A tyrosine on one helix of the target, a DinB-like domain-containing protein from Chloroflexota, offers its aromatic ring to a 77-residue minibinder.

Target sequence: MGDTWMPIPAAYDALHSFKDIHKVILAFAEELTDEQLNWKPEGYSTSIGFHLWHLARESDYLRSAILKHYPGLGLDIKGDLEIWISEGLAQKWKFPVEAHETVGTGLSDETAASLPIPKKDELLAYLQRSYEALEDFIEEIDSVFPNYESMEQKLKKNIEMIRYNLLVFLTHDCRHLGMMECLKGLQTGFGSATEKRNGK

Starting binder: MKSMFEYLKPYVDEEDLDKAKFAGFFLDPFKGESVRKLEFIKKNGVEKAKEEARNAKSILDQAIWNLIISLVSNKIK

A model of the two together, with the target as the first chain:
């Protein structure tokens, strides 16, 4: 058969872009204190910690969602596909029942604002593991399609749909990074030389 | 306001509704562009939309075109 395998370019580009943005987000979060993570504007606004949890939860969910919606990929996936489920993180962190099955979409502002986001070390460990699992999954997709041109047309369509979803999803991390950077900026301010740090 | 899935739903086969809902979650931040692309497909047909996708100047814009085209091409010609 020779040297005929090539990754589908859109999926290949997505993997490297995900790796790059994941490094940026982890580096951003690593520099924050627990106070900065938990800070939020008055009212029902979300914290940086909420955004980090949401990103981790969505990356963790995306793998299982793709396998659910596009069966027949031939991947040997054992057990629970989500770290959130297999490690019981909703229960361990005492999340309210309405947040057990969600990635954060559809929660009331009050519920989202009051989620018991864990301390930085636990939160970032989950985020990093979720990011690594998603990167590994995208890489695995590329590895099982060495003869793409000879594949059945329905399977080809499914692979292309997955890659289009990944490319559209890629910008989601950038949007939330922007929101988190705004929340950090609100705390540090651009005040005068005698700036005060309320809410430490 | 209508989600991108609600815009797509009339033009997607029953068996693909779950795929359209899944894609719709990721398209919602780009809903303005996504709706404009859907309206283009409805007005000009899939083959013209495929030409637009081939000529798209960003990988993201091309992915949005092709995702919508793939979801609606059984009901819109």
């Amino acid at each position: 058969m020779g040297d005929t395998w090539m990754p589908i370019p859109a999926a290949y580009d997505a993997l490297h872009s995900f790796k790059d943005i994941h490094k940026v987000i982890l580096a951003f979060a690593e520099e924050l204190t627990d106070e900065q993570l938990n800070w939020k504007p008055e009212g029902y606004s979300t914290s940086i910690g909420f955004h980090l949890w949401h990103l981790a939860r969505e990356s963790d969910y995306l793998r299982s969602a793709i396998l659910k919606h596009y069966p027949g990929l031939g991947l040997d996936i054992k057990g629970d596909l989500e770290i959130w489920i297999s490690e019981g993180l909703a229960q361990k962190w005492k999340f309210p029942v309405e947040a057990h099955e969600t990635v954060g979409t559809g929660l009331s502002d009050e519920t989202a604002a009051s989620l018991p986001i864990p301390k930085k070390d636990e939160l970032l460990a989950y985020l990093q593991r979720s990011y690594e699992a998603l990167e590994d999954f995208i890489e695995e997709i590329d590895s099982v399609f060495p003869n793409y041109e000879s594949m059945e047309q329905k399977l080809k369509k499914n692979i292309e749909m997955i890659r289009y979803n990944l490319l559209v999803f890629l910008t989601h991390d950038c949007r939330h990074l922007g929101m988190m950077e705004c929340l950090k900026g609100l705390q540090t301010g651009f005040g005068s030389a005698t700036e005060k740090r309320n809410g430490k | 306001m209508k989600s991108m899935f609600e815009y797509l739903k009339p033009y997607v086969d029953e068996e693909d509704l779950d795929k359209a809902k899944f894609a719709g979650f990721f398209l919602d931040p780009f809903k303005g562009e996504s709706v404009r692309k859907l309206e283009f497909i409805k007005k000009n047909g899939v083959e013209k939309a495929k030409e637009e996708a081939r000529n798209a100047k960003s990988i993201l814009d091309q992915a949005i075109w092709n995702l919508i085209i793939s979801l609606v091409s059984n009901k819109i010609k």

This tyrosine, Y164, lies with target M161, L167 and V168 against the binder's fifth helix. The binder's second helix covers an adjoining surface that includes target L62, Y70 and F169. All structures and binding effects here are computed, not measured. Each mutant is built from and compared with the template, the best design so far.

## Mutant 1: D18S and R54K

Binder D18, in helix 2, grazes target H69, while binder R54, in helix 4, has no lasting contact. Predicted binding is stronger, and both replacements enter the template. S18 still only grazes H69 and K54 stays free, so the contacts do not explain the gain.

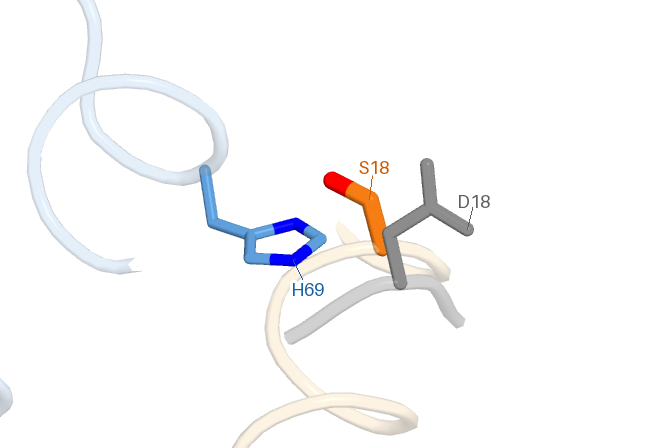
D18S beside target H69, with the old side chain gray, the new one orange and the target blue. Each close-up shows one of several predicted models, with close polar atoms joined by dashes; the text goes by what most predictions agree on, which may be fewer bonds.

## Mutant 2: K19T

In helix 2, K19 rests against target Y70 and M161. Threonine brings a predicted loss. It keeps Y70 but misses M161, and binder L27 leaves target V168. Lysine's long aliphatic stem probably spans a distance that threonine cannot.

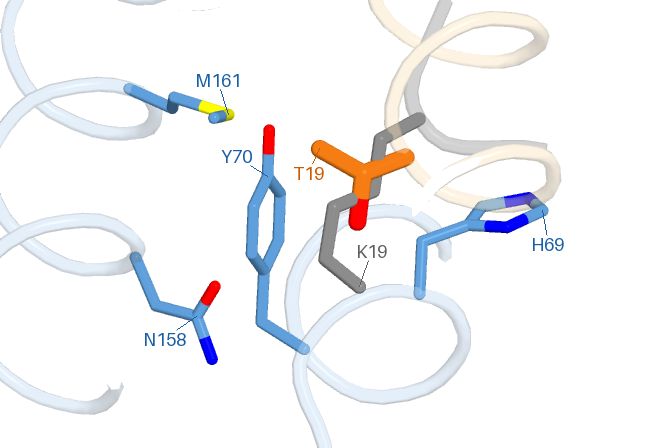
K19T with target Y70 and M161.

## Mutant 3: F26I

The ring of F26, also in helix 2, meets target L62 and F169. The predicted gain is large, and this mutant becomes the template. I26 contacts target N165, V168 and F169, and binder F25 now reaches target Y61. A compact, β-branched side chain seems to seat the helix better.

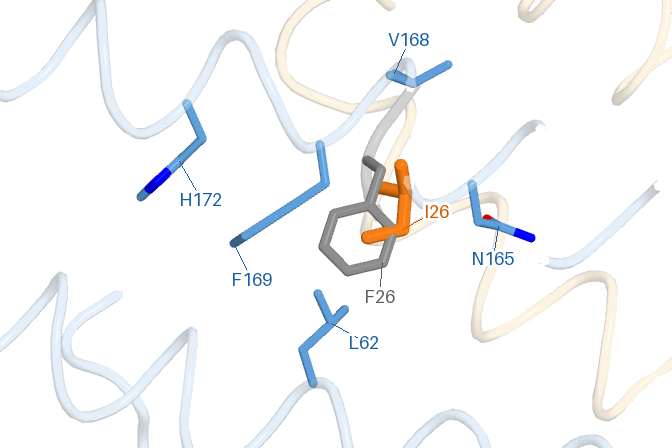
F26I among target L62, N165, V168 and F169.

## Mutant 4: I26L

Leucine replaces its isomer, which touches target N165, V168 and F169. Predicted binding is much weaker. L26 misses V168 and binder K19 loses target M161, although contacts form elsewhere. Since size is unchanged, the position of the branch is the likely cause.

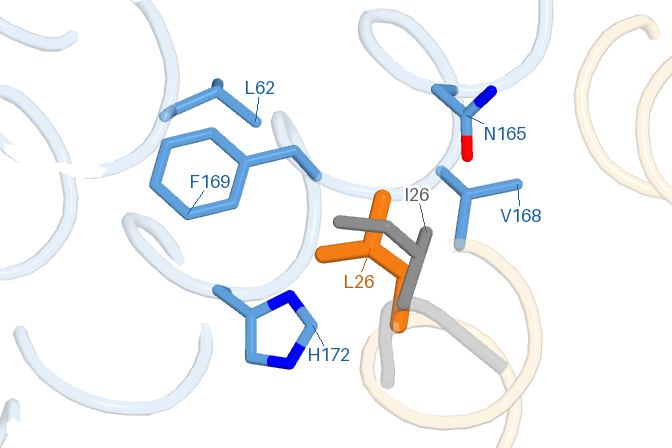
I26L with target N165, V168 and F169.

## Mutant 5: P29W and N66V

Loop residue P29 brushes target R175, and N66, in helix 5, lies against target Y164. The pair gives a large predicted loss. W29 meets target H172 and V66 adds target W5 and M6, but the binder shifts, and its K19, I26 and L27 all lose contacts. The new packing may come at the expense of helix 2.

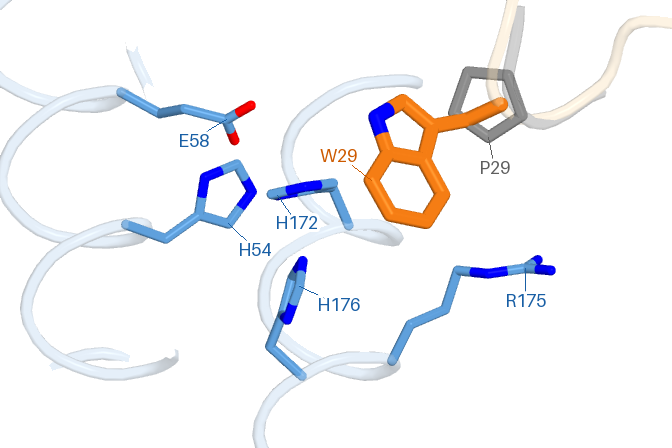
P29W near target H172 and R175.

## Mutant 6: A63L and L71A

In helix 5, A63 sits against target Y164 and L167, and L71 against target M161. Predicted binding is far weaker. The binder cannot be placed reliably, leaving its contacts unknown. Leucine may overfill the alanine's space, though shortening L71 could also matter.

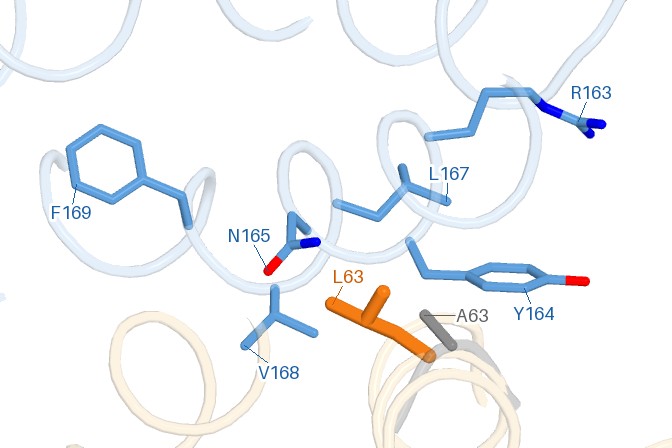
A63L laid onto the template's pose, near target Y164 and L167.

## Mutant 7: F30W and L71I

Loop residue F30 touches target V168 and T171, while L71 touches target M161. The result is a predicted loss. W30 hydrogen-bonds to T171 but leaves V168, I71 loses M161, and helix 2 sheds contacts. The new bond apparently cannot repay the lost packing.

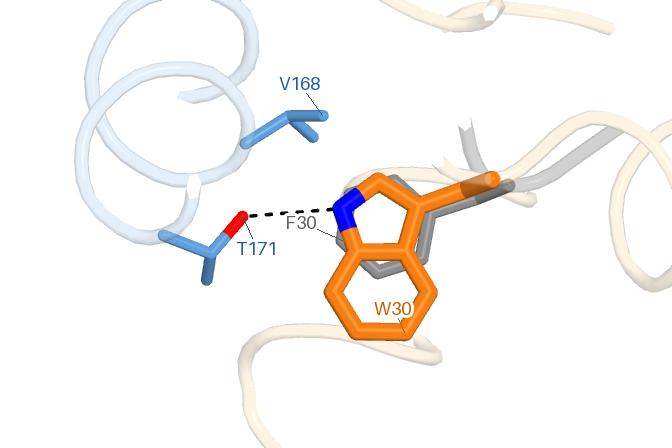
F30W with target V168 and T171.

## Mutant 8: K19N and N66E

Binder K19 bridges target Y70 and M161, and binder N66 adjoins target Y164. With both replaced, predicted binding is much weaker. N19 keeps only Y70, E66 stays on Y164, and binder L27 and A63 lose target V168 and L167, respectively. Shorter reach, a charge beside the aromatic ring, or both may be responsible.

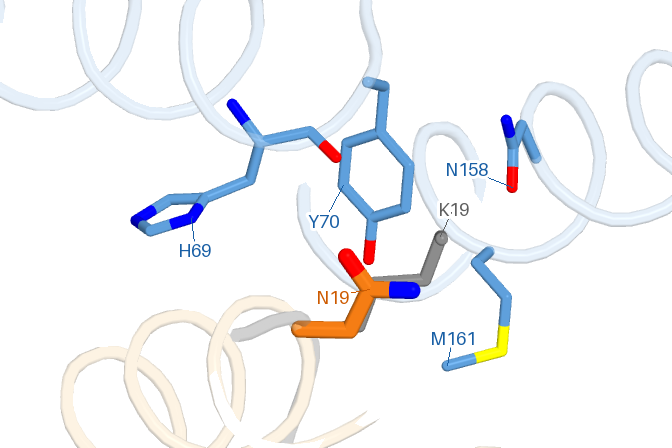
K19N near target Y70 and M161.

## Mutant 9: K19N and P29M

The lysine on target Y70 and M161 changes again, now with the proline that skims target R175. A large predicted loss follows. N19 hydrogen-bonds to target N158, while M29 reaches target F169 and H172 and forms a backbone hydrogen bond with R175. Losing the contacts of binder position 19 with M161 and binder L27 with target V168 may outweigh these additions.

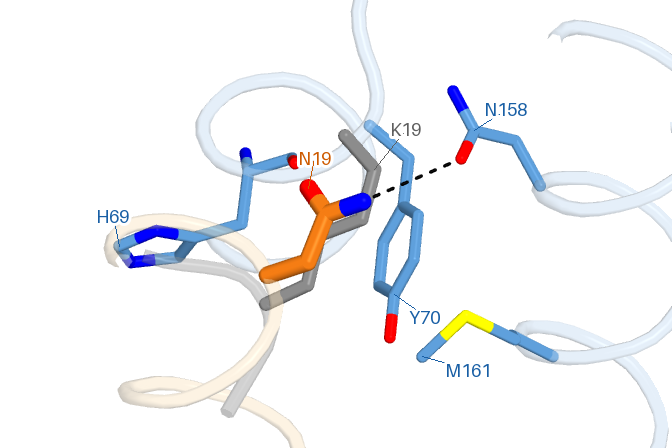
K19N with target Y70, N158 and M161.

## Mutant 10: K31G and Q62F

Neither K31, in helix 3, nor Q62, in helix 5, touches the target consistently. Predicted binding is stronger, and both replacements are carried forward. F62 lies against target Y164, binder F30 gains target R175, and G31 stays free. Aromatic packing is a plausible cause, but the glycine's share cannot be separated.

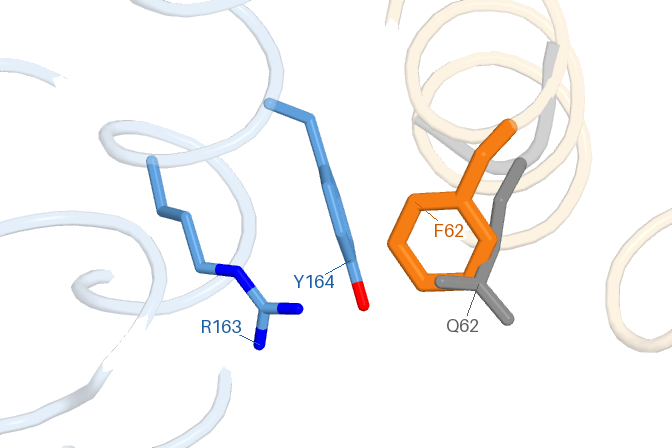
Q62F beside target R163 and Y164.

## Mutant 11: K19F and A63L

Bulky hydrophobic residues replace K19, on target Y70 and M161, and A63, on target Y164 and L167. The predicted loss is large, and no dependable arrangement of the complex emerges. A63L is shared with mutant 6, which suggests crowding there, although F19 may contribute.

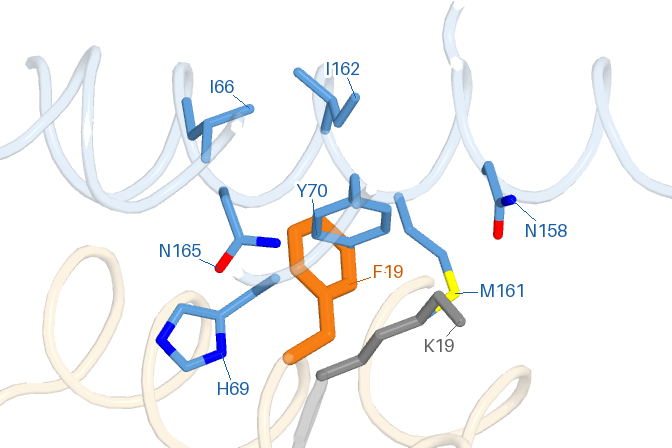
K19F laid onto the template's pose, near target Y70 and M161.

## Mutant 12: L27M and S70V

L27, in helix 2, contacts target V168, and S70, in helix 5, contacts target M161. Predicted binding is essentially unchanged, so the template stays. M27 disengages, whereas V70 adds target W5 and K157 and binder I64 picks up V168. These changes may simply cancel.

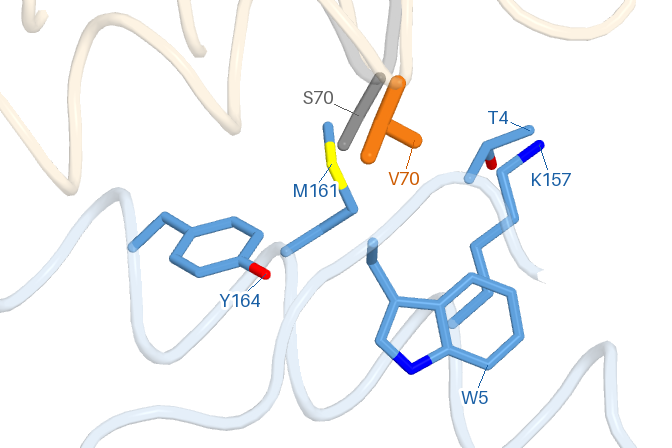
S70V with target W5, K157 and M161.

## Mutant 13: F62W and N66Y

Binder F62 and N66 both lean on target Y164. Enlarging them makes predicted binding much weaker. Together the new rings also reach target W5, M6, M161 and L167, but binder F30 loses target R175 and binder S70 loses M161. Their bulk may disturb the surrounding fit.

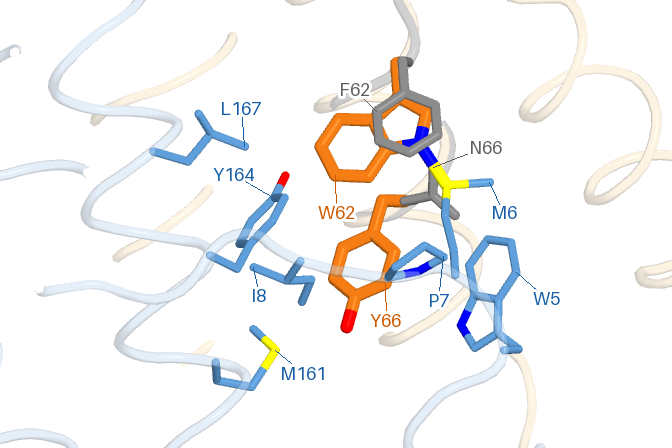
N66Y and F62W near target W5, M6 and Y164, with the old binder laid onto the new pose.

## Mutant 14: I26Y

Tyrosine replaces the isoleucine that meets target N165, V168 and F169. This brings a large predicted loss. Y26 hydrogen-bonds to target E58 and touches L62 and F169, while binder F25 loses target Y61 and V103. Like the original phenylalanine, the ring misses V168 and probably seats helix 2 less well.

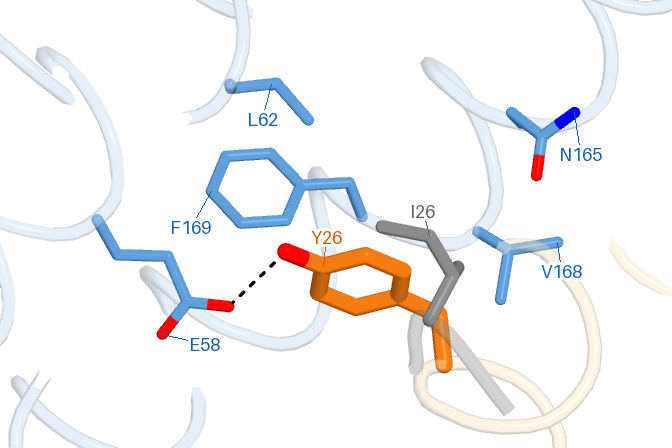
I26Y with target E58, L62 and F169.

## Mutant 15: F22S and A63F

F22, in helix 2, nestles among target L62, A65, I66, H69 and N165, and binder A63 faces target Y164 and L167. Predicted binding is far weaker, and the binder's placement is uncertain. Serine may leave a hydrophobic pocket empty, phenylalanine may crowd helix 5, or both.

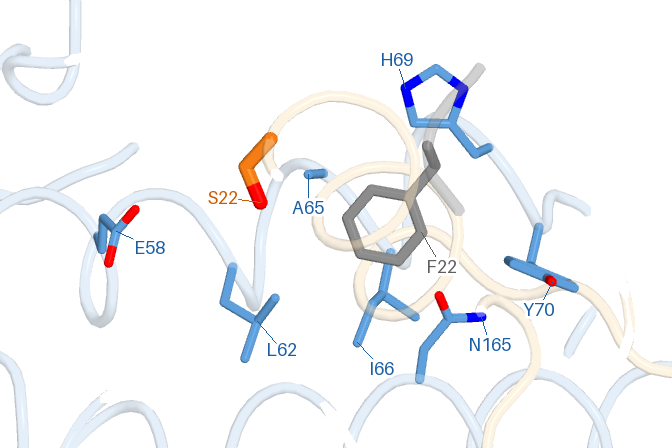
F22S laid onto the template's pose, among target L62, A65, I66, H69 and N165.

## What the target wants

The best design is mutant 10, which carries D18S, F26I, K31G, R54K and Q62F. Its predicted binding is much stronger than that of the start, and its interface is modelled with confidence.

Final binder: MKSMFEYLKPYVDEEDLSKAKFAGFILDPFGGESVRKLEFIKKNGVEKAKEEAKNAKSILDFAIWNLIISLVSNKIK

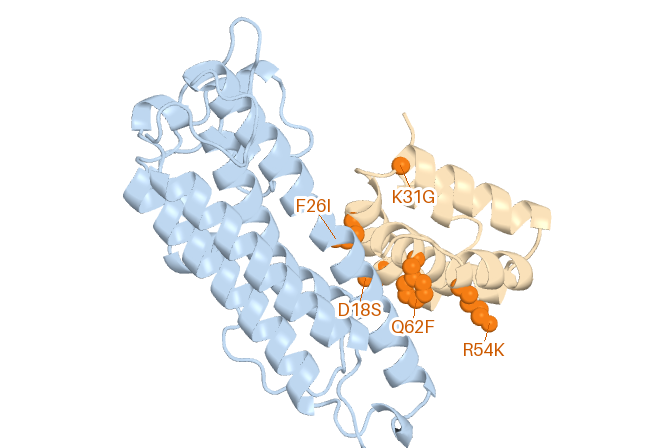
The final complex, with the target pale blue, the binder pale orange and side chains that differ from the start as orange spheres.

On binder helix 2, the predictions favor isoleucine at 26, against target N165, V168 and F169, over leucine, phenylalanine or tyrosine. They also favor a long side chain such as lysine at 19, spanning target Y70 and M161. Single replacements support both preferences.

Paired replacements give less certain support to phenylalanine at binder positions 22, 30 and 62, facing the target's L62 pocket, V168 and Y164, respectively. They likewise favor a small alanine at 63, asparagine at 66 beside target Y164, and leucine at 71 on target M161.

The predictions argue against bulk at binder positions 29 and 63, and against enlarging 62 and 66 together. They also discourage trading close hydrophobic packing along the target helix from M161 to F169 for extra hydrogen bonds or peripheral contacts.